# Reviewing a minibinder against an Actinomycetes asparaginase

An arginine stands out at this site on an Actinomycetes asparaginase, its positive charge set beside a helical face rich in alanine and a neighbouring loop. The binder is a helical minibinder of 68 residues.

Target sequence: MTNPVLAEVVRSGFVESVHRGALVITGPEGDARLALGDVTSPVFPRSSNKPLQAVGMLRSGLDFTGEDLALACASHSGEPMHVKRVLELLQAAGLQEDDLACPPDFPLHVPSMRDAAEPRRVMMNCSGKHTAMLTTCVRAGWPTSGYESPDHPLQQAIAAAVSVLTGEPIAHTGVDGCGAPLFAFSLTALARAFGRVAAAPDGPAQAVASAMRAHPWLVAGTGREDTDLMSAVDGLVSKGGAEGVHAFALPDGFAMAVKIDDGNKRACAPLAVEALRYLGVDVSRLDGLAHGSVLGGGRPVGEVRVPELR

Starting binder: SLEEEMAKTMDLLNAAQATLIAGDIEAFEKKAEEFYEYVEKNAPELDLDQFKKHFGNQLEKVKEKQAQ

Here is the predicted structure of the unmutated complex.
């Protein structure tokens, strides 16, 4: 009924806060090998399902590859090259920034945010995905107007890809922070879908996995957890989302998904590193993520502590 | 191949869903049956009972709307 404590925020030797949540590790067949908490009730994956959405777009005629496909899967930080490439992709499809349904926003990258004169749709962290959605509509001969509606053929094709990759029907449809449809399914199904993408031998899922592996900076940006995880761990596909959701998978199809009950992200990377250690991955290069950051006077005075998984 | 099976499963699911959105109950029943038969034979990893329940709920909503 109540999810377990997955993380303790320790300050000066004192447990200051706890984060409860659910975490699942799935094997190559998509079966749960480790389950903490409620891993079967529906959750909103938030941006963590962007790789699954990209599979649906490729199936519908999206012609992005490599860097551009990584950007379609991105919650990018809005650094200059993120924004420049989004603008170039829009222009290549005969589209303009105002065609994007995602709202104006500032870059997540603080120096880039400081340099921005105003919030813009292309700076919003989902603008690569929305550009890919629009491009898919152009290639498929669908109207670009209303592409964010759940009844639009683009969103129907995306929903079908999500449902098949997860193995579950969509339990609930909402509206994501970027304005695109948001589909609920179990945490176990999120991990399973990531495992299928990461282990895919060919086709759109393999193209997505290859793009994300090759371009971790484009998936997120400088100093971001997904960039650092994928840069440090060969073959890893990793994608975080809002509200304390994170998933990853290895090329052999083992995968992890986590949802923090209170939506705080600070436990996600420490839990991801511990899940990688559990799976036998060398995590010695990930100390910067493993313990979080608990500062006093600008110096370390604690950590985000997670249980050893067994 | 596994990718070919996934691609076909996605196509069949999308086709069934499109008929529900169009409100075409007779076409939906045919497309849904095609999807169920294919999944049972070729994609046993999908939770077919959940899909049948999901589509059943959607069909009931379409029927109620058309009766009004």
């Amino acid at each position: 009924m109540t999810n377990p404590v997955l993380a303790e925020v320790v300050r000066s030797g004192f447990v200051e806060s706890v984060h409860r949540g659910a975490l699942v590790i799935t094997g190559p067949e998509g079966d749960a090998r480790l389950a903490l908490g409620d891993v079967t009730s529906p959750v909103f994956p938030r941006s963590s399902n962007k790789p699954l959405q990209a599979v649906g777009m490729l199936r519908s005629g999206l012609d992005f590859t490599g860097e551009d496909l990584a950007l379609a899967c991105a919650s990018h930080s809005g650094e200059p090259m993120h924004v420049k490439r989004v603008l170039e992709l829009l222009q290549a499809a005969g589209l303009q920034e105002d065609d994007l349904a995602c709202p104006p926003d500032f870059p997540l990258h603080v120096p880039s945010m400081r340099d921005a004169a105003e919030p813009r749709r292309v700076m919003m962290n989902c603008s690569g995905k929305h550009t890919a959605m629009l491009t898919t509509c152009v290639r498929a001969g669908w109207p670009t107007s209303g592409y964010e509606s759940p009844d639009h053929p683009l969103q129907q094709a995306i929903a079908a890809a999500v449902s098949v990759l997860t193995g579950e029907p969509i339990a609930h449809t909402g509206v994501d922070g970027c304005g695109a449809p948001l589909f609920a399914f179990s945490l176990t199904a999120l991990a399973r879908a990531f495992g299928r993408v990461a282990a895919a031998p060919d086709g759109p899922a393999q193209a997505v996995a290859s793009a994300m592996r090759a371009h971790p900076w484009l998936v997120a940006g400088t100093g971001r957890e997904d960039t650092d995880l994928m840069s440090a761990v060969d073959g890893l596909v990793s994608k975080g989302g809002a509200e304390g959701v994170h998933a990853f998978a290895l090329p052999d199809g083992f995968a992890m998904a986590v949802k923090i009950d209170d939506g705080n992200k600070r436990a996600c990377a420490p839990l991801a590193v511990e899940a990688l250690r559990y799976l036998g991955v060398d995590v010695s290069r990930l100390d910067g993520l493993a313990h979080g950051s608990v500062l006093g006077g600008g110096r370390p005075v604690g950590e985000v502590r997670v249980p050893e998984l067994r | 191949s596994l990718e070919e099976e996934m691609a076909k499963t996605m196509d069949l699911l999308n086709a069934a869903q499109a008929t529900l959105i169009a409100g075409d109950i007779e076409a939906f029943e045919k497309k849904a049956e095609e999807f169920y038969e294919y999944v049972e034979k070729n994609a046993p990893e999908l939770d077919l009972d959940q899909f049948k329940k999901h589509f059943g709920n959607q069909l009931e909503k379409v029927k109620e709307k058309q009766a009004q």

Binder helix 1 lies against that arginine, Arg59, and the target helix spanning Gln156 to Leu165. A binder loop and helix 3 meet the target loop at Gly167 to Pro169. All structures and binding outcomes here are computed, not measured. Each design is built on the reference, the best sequence so far, and compared with it.

## 1. E3R/L46Y/D47G/F51N

Binder Glu3 starts near the like charge of target Asp202. Binder Leu46, Asp47 and Phe51 all meet target Gly167, Asp47 through a backbone hydrogen bond. Editing all four greatly weakens predicted binding.

The variant cannot be placed reliably, so its contacts are unknown. Disruption of the grip on the target loop is a plausible cause.

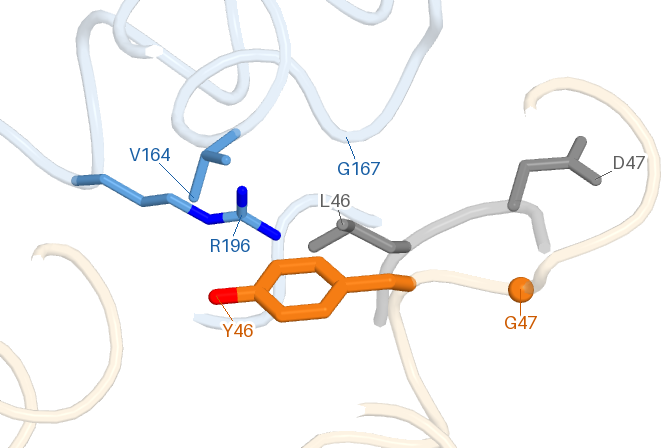
L46Y/D47G laid onto the earlier pose near target Val164, Gly167 and Arg196, with old side chains gray, new ones orange and target residues blue. Here and below, any dashes link polar atoms that lie close in one sampled model; a bond that most other predictions lack is treated as absent in the text.

## 2. E3S/A7F/N14M/Q50F

Besides Glu3, this design replaces binder Ala7, whose backbone bonds to target Arg59, Asn14, which grazes the target helix, and Gln50, which rests on target Pro169. The combination is predicted to weaken binding severely.

Ser3 hydrogen-bonds to Asp202 and all three larger side chains find packing partners. However, Phe7 now lies against target Arg59 and Pro204, while binder Met10 loses Arg59. The ring may crowd that area, though its effect is not isolated.

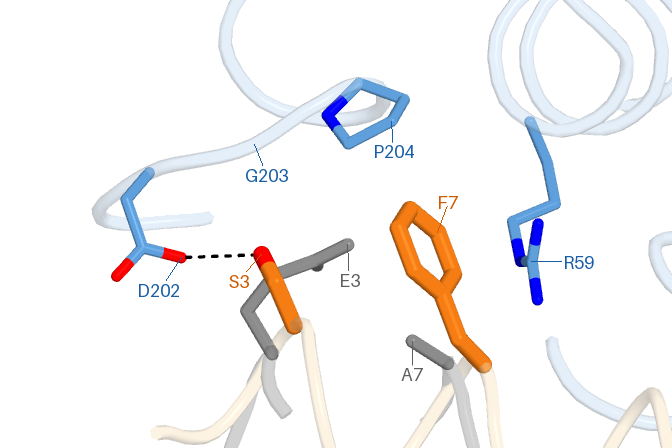
E3S/A7F beside target Arg59, Asp202, Gly203 and Pro204.

## 3. E3T/A18N

Binder Glu3 touches target Gly203 next to Asp202, and binder Ala18 only just reaches target Gln156. The modelled variant engages the target about as strongly as the reference does, and is set aside.

Thr3 hydrogen-bonds to Asp202, while Asn18 remains marginal. Relieving the apparent charge repulsion seems to offer little.

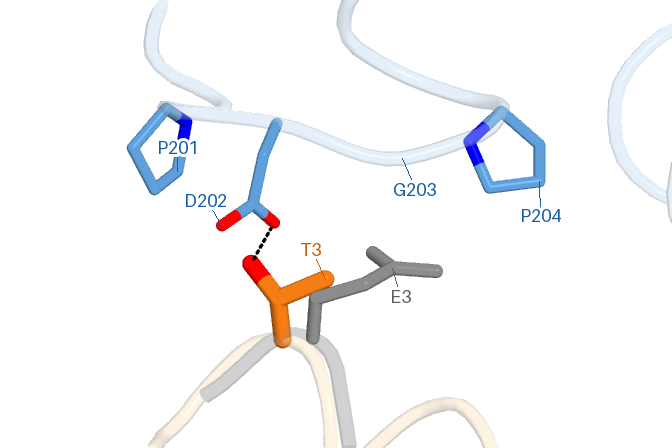
E3T beside target Pro201 through Pro204.

## 4. Q17R/L48I

Neither Gln17 in binder helix 1 nor Leu48 in helix 3 has a lasting target contact. Bearing these edits, the binder is expected to bind less strongly.

Arg17 bonds to the backbone of target Ala159, but the bond from binder Ala7 to Arg59 disappears. These contacts do not reveal which edit is responsible.

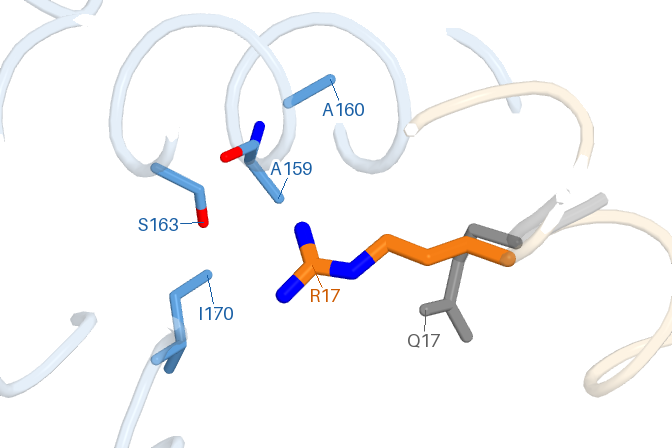
Q17R near target Ala159, Ala160, Ser163 and Ile170.

## 5. A7K/M10D

Binder Ala7 bonds to target Arg59, and binder Met10 sits among target Arg59, Ala161 and Val164. Should both become charged, recognition is predicted to deteriorate.

Asp10 forms a salt bridge with Arg59, but binder Asp11 loses its own, and Lys7 holds no contact. One bridge merely replaces another, probably at the cost of stripping water from a carboxylate in nonpolar surroundings.

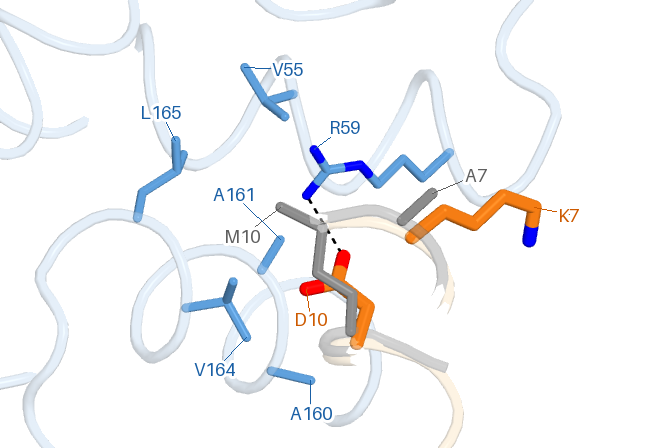
A7K/M10D with target Arg59, Ala161 and Val164.

## 6. L13I/N14E

Binder Leu13 rests on target Ala160, while Asn14 skims target Gln156, Ala157 and Ala160. The pair of edits leaves predicted binding essentially unchanged, so the starting binder remains the reference.

Ile13 keeps the same partner, and Glu14 settles against both alanines. A charged group may gain little from covering methyl groups.

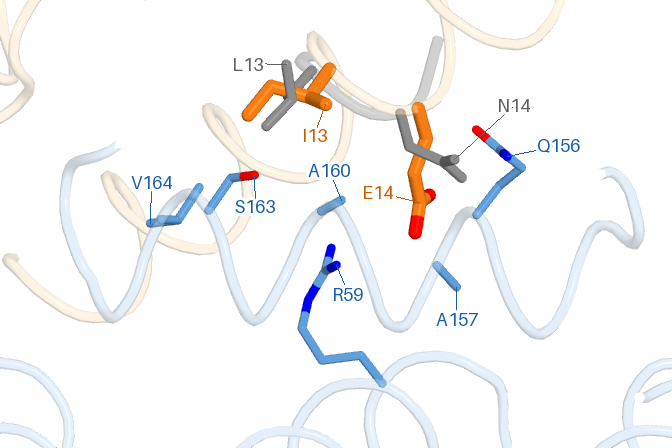
L13I/N14E facing target Gln156, Ala157 and Ala160.

## 7. N14L/Q50G

The lightly engaged binder Asn14 becomes leucine, and Gln50 gives up the side chain that meets target Pro169. These edits are predicted to strengthen binding, and both enter the reference.

Leu14 packs against target Gln156 and Ala157, Gly50 hardly reaches Pro169, and binder Glu45 gains a salt bridge to target Arg196. Nonpolar coverage of the helix is a likely benefit, but the glycine may also contribute.

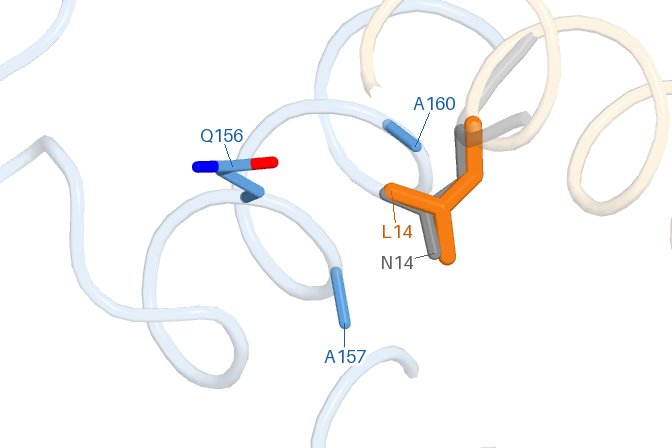
N14L facing target Gln156, Ala157 and Ala160.

## 8. M10F/D49P

Binder Met10 now contacts target Arg59, Ala161, Val164 and Leu165, whereas Asp49 in helix 3 has no stable partner on the target. The modelled variant engages the target more strongly than the reference does, and replaces it.

Phe10 covers target Arg59, Ala157, Ala160 and Ala161. Arg59 leaves binder Ala7 and Asp11 to pair with Glu3. The small alanines plausibly make room for a flat ring, although Pro49, still off the interface, could help by stiffening the backbone.

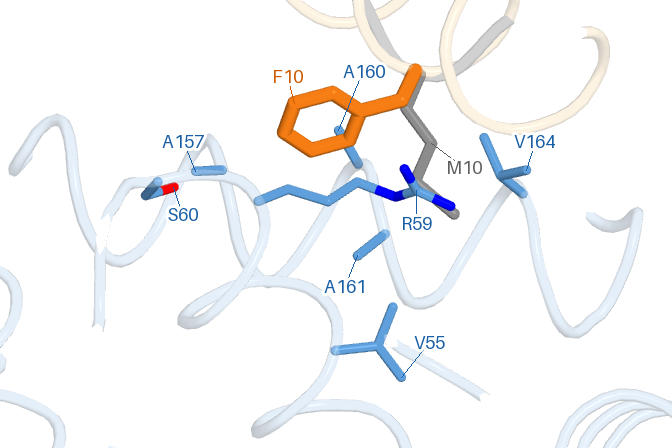
M10F among target Arg59, Ala157, Ala160 and Ala161.

## 9. M6E/Q58R

Binder Met6 leans on target Val164, and Gln58 in helix 3 makes no persistent contact. With both edits, the binder is expected to bind with about the same strength, and the reference stands.

Glu6 keeps Val164 and adds a salt bridge to Arg59, while Arg58 stays free. The bridge may only repay the loss of methionine's hydrophobic surface.

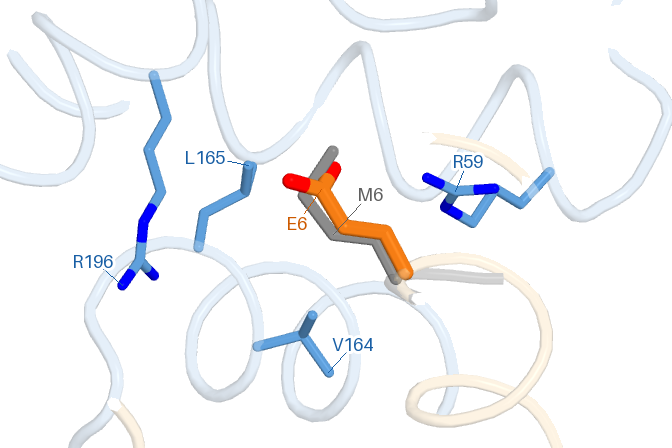
M6E near target Arg59, Val164, Leu165 and Arg196.

## 10. M6E/A18L/I21V/Q58R

The previous pair returns with edits to binder Ala18, which brushes target Gln156, and Ile21, which lies against it. Should all four be made, recognition is predicted to improve. All are carried forward.

Leu18 reaches target Pro153 and Gln156, Val21 meets target Asp151 and Gln156, and binder Gln17 hydrogen-bonds to both the backbone and side chain of Gln156. Glu6 again bridges to Arg59. Since M6E/Q58R alone is neutral, the gain likely depends on the extended packing from A18L/I21V.

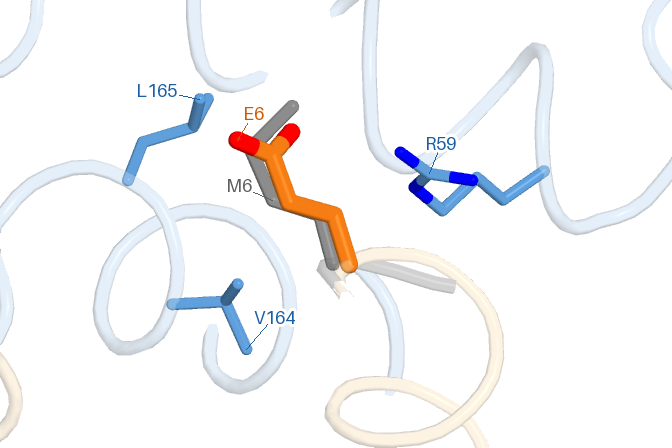
M6E beside target Arg59, Val164 and Leu165.

## 11. Q17R/G50M

Binder Gln17 bonds to target Gln156 and touches Ala160, while Gly50 makes scant contact with target Pro169. These edits leave computed binding about the same and are not kept.

Arg17 retains the bond to the Gln156 side chain but loses the one to its backbone. Met50 covers target Glu168 and Pro169. The changes may cancel, or each may matter little.

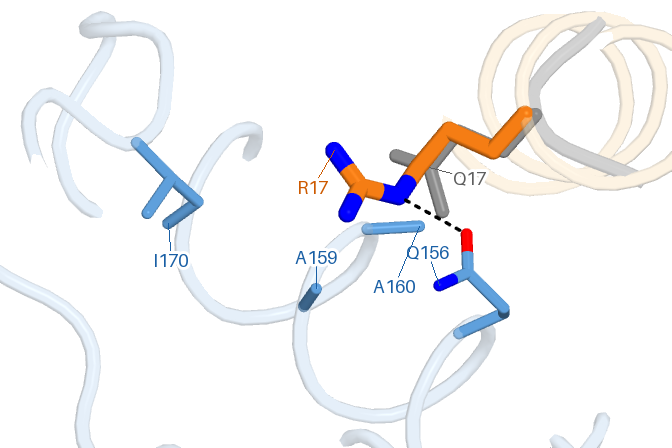
Q17R near target Gln156, Ala159, Ala160 and Ile170.

## 12. F10M/L18K

Binder Phe10 covers the target's alanine patch, and Leu18 sits on target Pro153 and Gln156. Replacing them is predicted to weaken binding.

Met10 shifts toward Val164 and Leu165, and Lys18 scarcely meets Gln156. Target Arg59 abandons binder Glu3 and Glu6 for Ala7 and Asp11. This reverses the switch in design 8, suggesting that the ring helps orient the arginine, though lost packing at position 18 could also explain the decline.

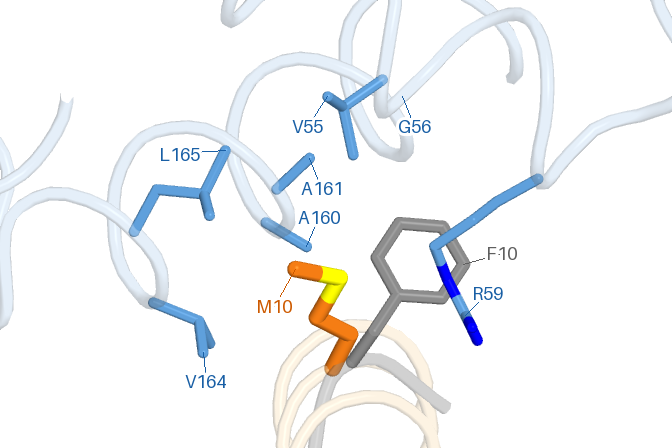
F10M among target Arg59, Ala161, Val164 and Leu165.

## 13. A7D/T9V/L46Q/G50I

Binder Ala7 and Gly50 lightly touch target Arg59 and Pro169, respectively, while Thr9 rests on target Val164 and Leu46 on Gly167. The modelled variant engages the target far less strongly than the reference does.

Asp7 bridges to Arg59 as binder Glu3 loses both Arg59 and Gly203. Gln46 trades loop packing for a bond to the Val164 backbone, while Val9 and Ile50 meet the same partners as before. Competition for the arginine and a looser loop contact are both possible causes.

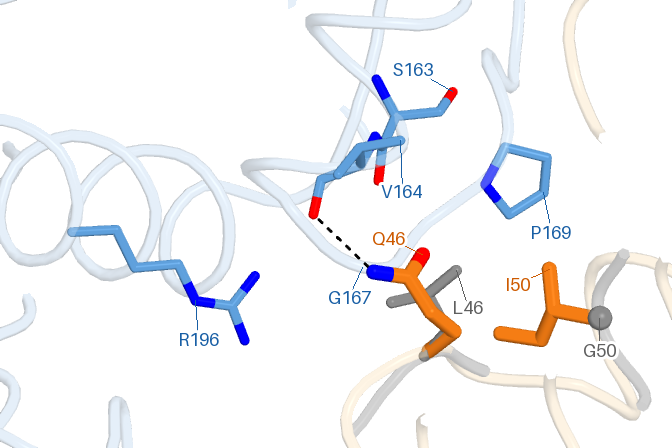
L46Q/G50I near target Val164, Gly167 and Pro169.

## 14. E3H/F10V/L46I/F51Y

Binder Glu3 and Phe10 engage target Arg59, Leu46 meets Gly167, and Phe51 spans target Ser163 and Gly167 to Pro169. Bearing these edits, the binder is expected to bind much less strongly.

His3 makes no salt bridge, binder Glu6 loses its own, and Val10 falls short of Ala157. Ile46 keeps Gly167, but Tyr51 gives it up and hydrogen-bonds to Ser163 and Glu168. The new polar bonds apparently cannot offset the combined losses.

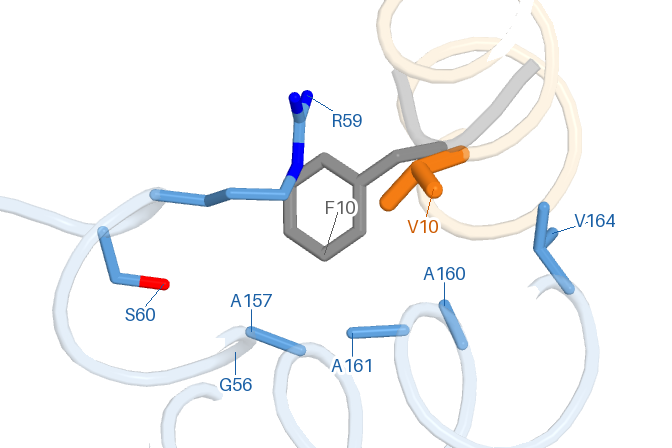
F10V among target Arg59, Ala157, Ala160, Ala161 and Val164.

## 15. E6D/F10Y/L18V/F51L

Binder Glu6 pairs with target Arg59, Phe10 covers the alanines, Leu18 reaches Pro153, and Phe51 lies along the target loop. Should these conservative edits be made, recognition is predicted to deteriorate.

Tyr10 preserves the ring's contacts, but Asp6 turns to target Arg196, Val18 disengages, and Leu51 retains only Pro169. Lost reach in the shortened side chains is a likely explanation, though a cost from the tyrosine hydroxyl cannot be excluded.

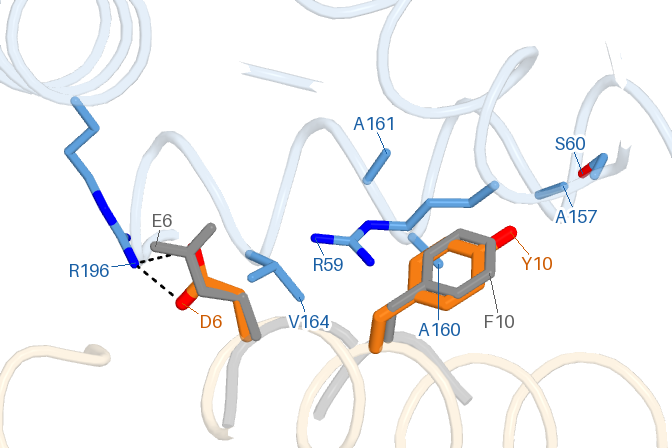
E6D/F10Y with target Arg59, Ala157, Ala160, Val164 and Arg196.

## What the target wants

Design 10 is the overall best, with a confidently modelled interface and far stronger predicted binding than the start. It carries M6E/M10F/N14L/A18L/I21V/D49P/Q50G/Q58R.

Final binder: SLEEEEAKTFDLLLAAQLTLVAGDIEAFEKKAEEFYEYVEKNAPELDLPGFKKHFGNRLEKVKEKQAQ

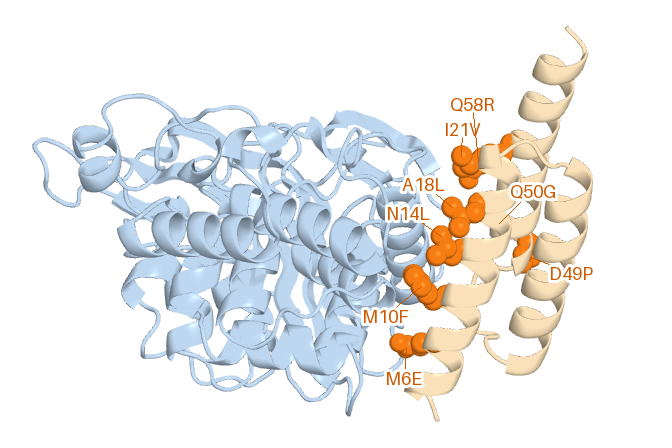
The final complex, with the target pale blue, the binder pale orange and side chains that differ from the start as orange spheres.

Because the edits come in groups, preferences at single positions are inferences. The predictions favor a nonpolar stripe along binder helix 1: phenylalanine at 10 over the target's alanines, with aliphatic side chains at 13, 14, 18 and 21, and enough length at 18 to reach target Pro153. Binder Glu3 and Glu6 pair with target Arg59, and binder Gln17 supplies hydrogen bonds to target Gln156. At the target loop, the predictions favor keeping the packing of binder Leu46 and Phe51, with the backbone bond from Asp47 between them.

They disfavor designs that put bulk or charge at binder position 7, shrink or charge position 10, or replace Leu46 or Phe51. An added salt bridge or hydrogen bond is seldom enough to improve predicted binding, and is best avoided when it costs existing packing.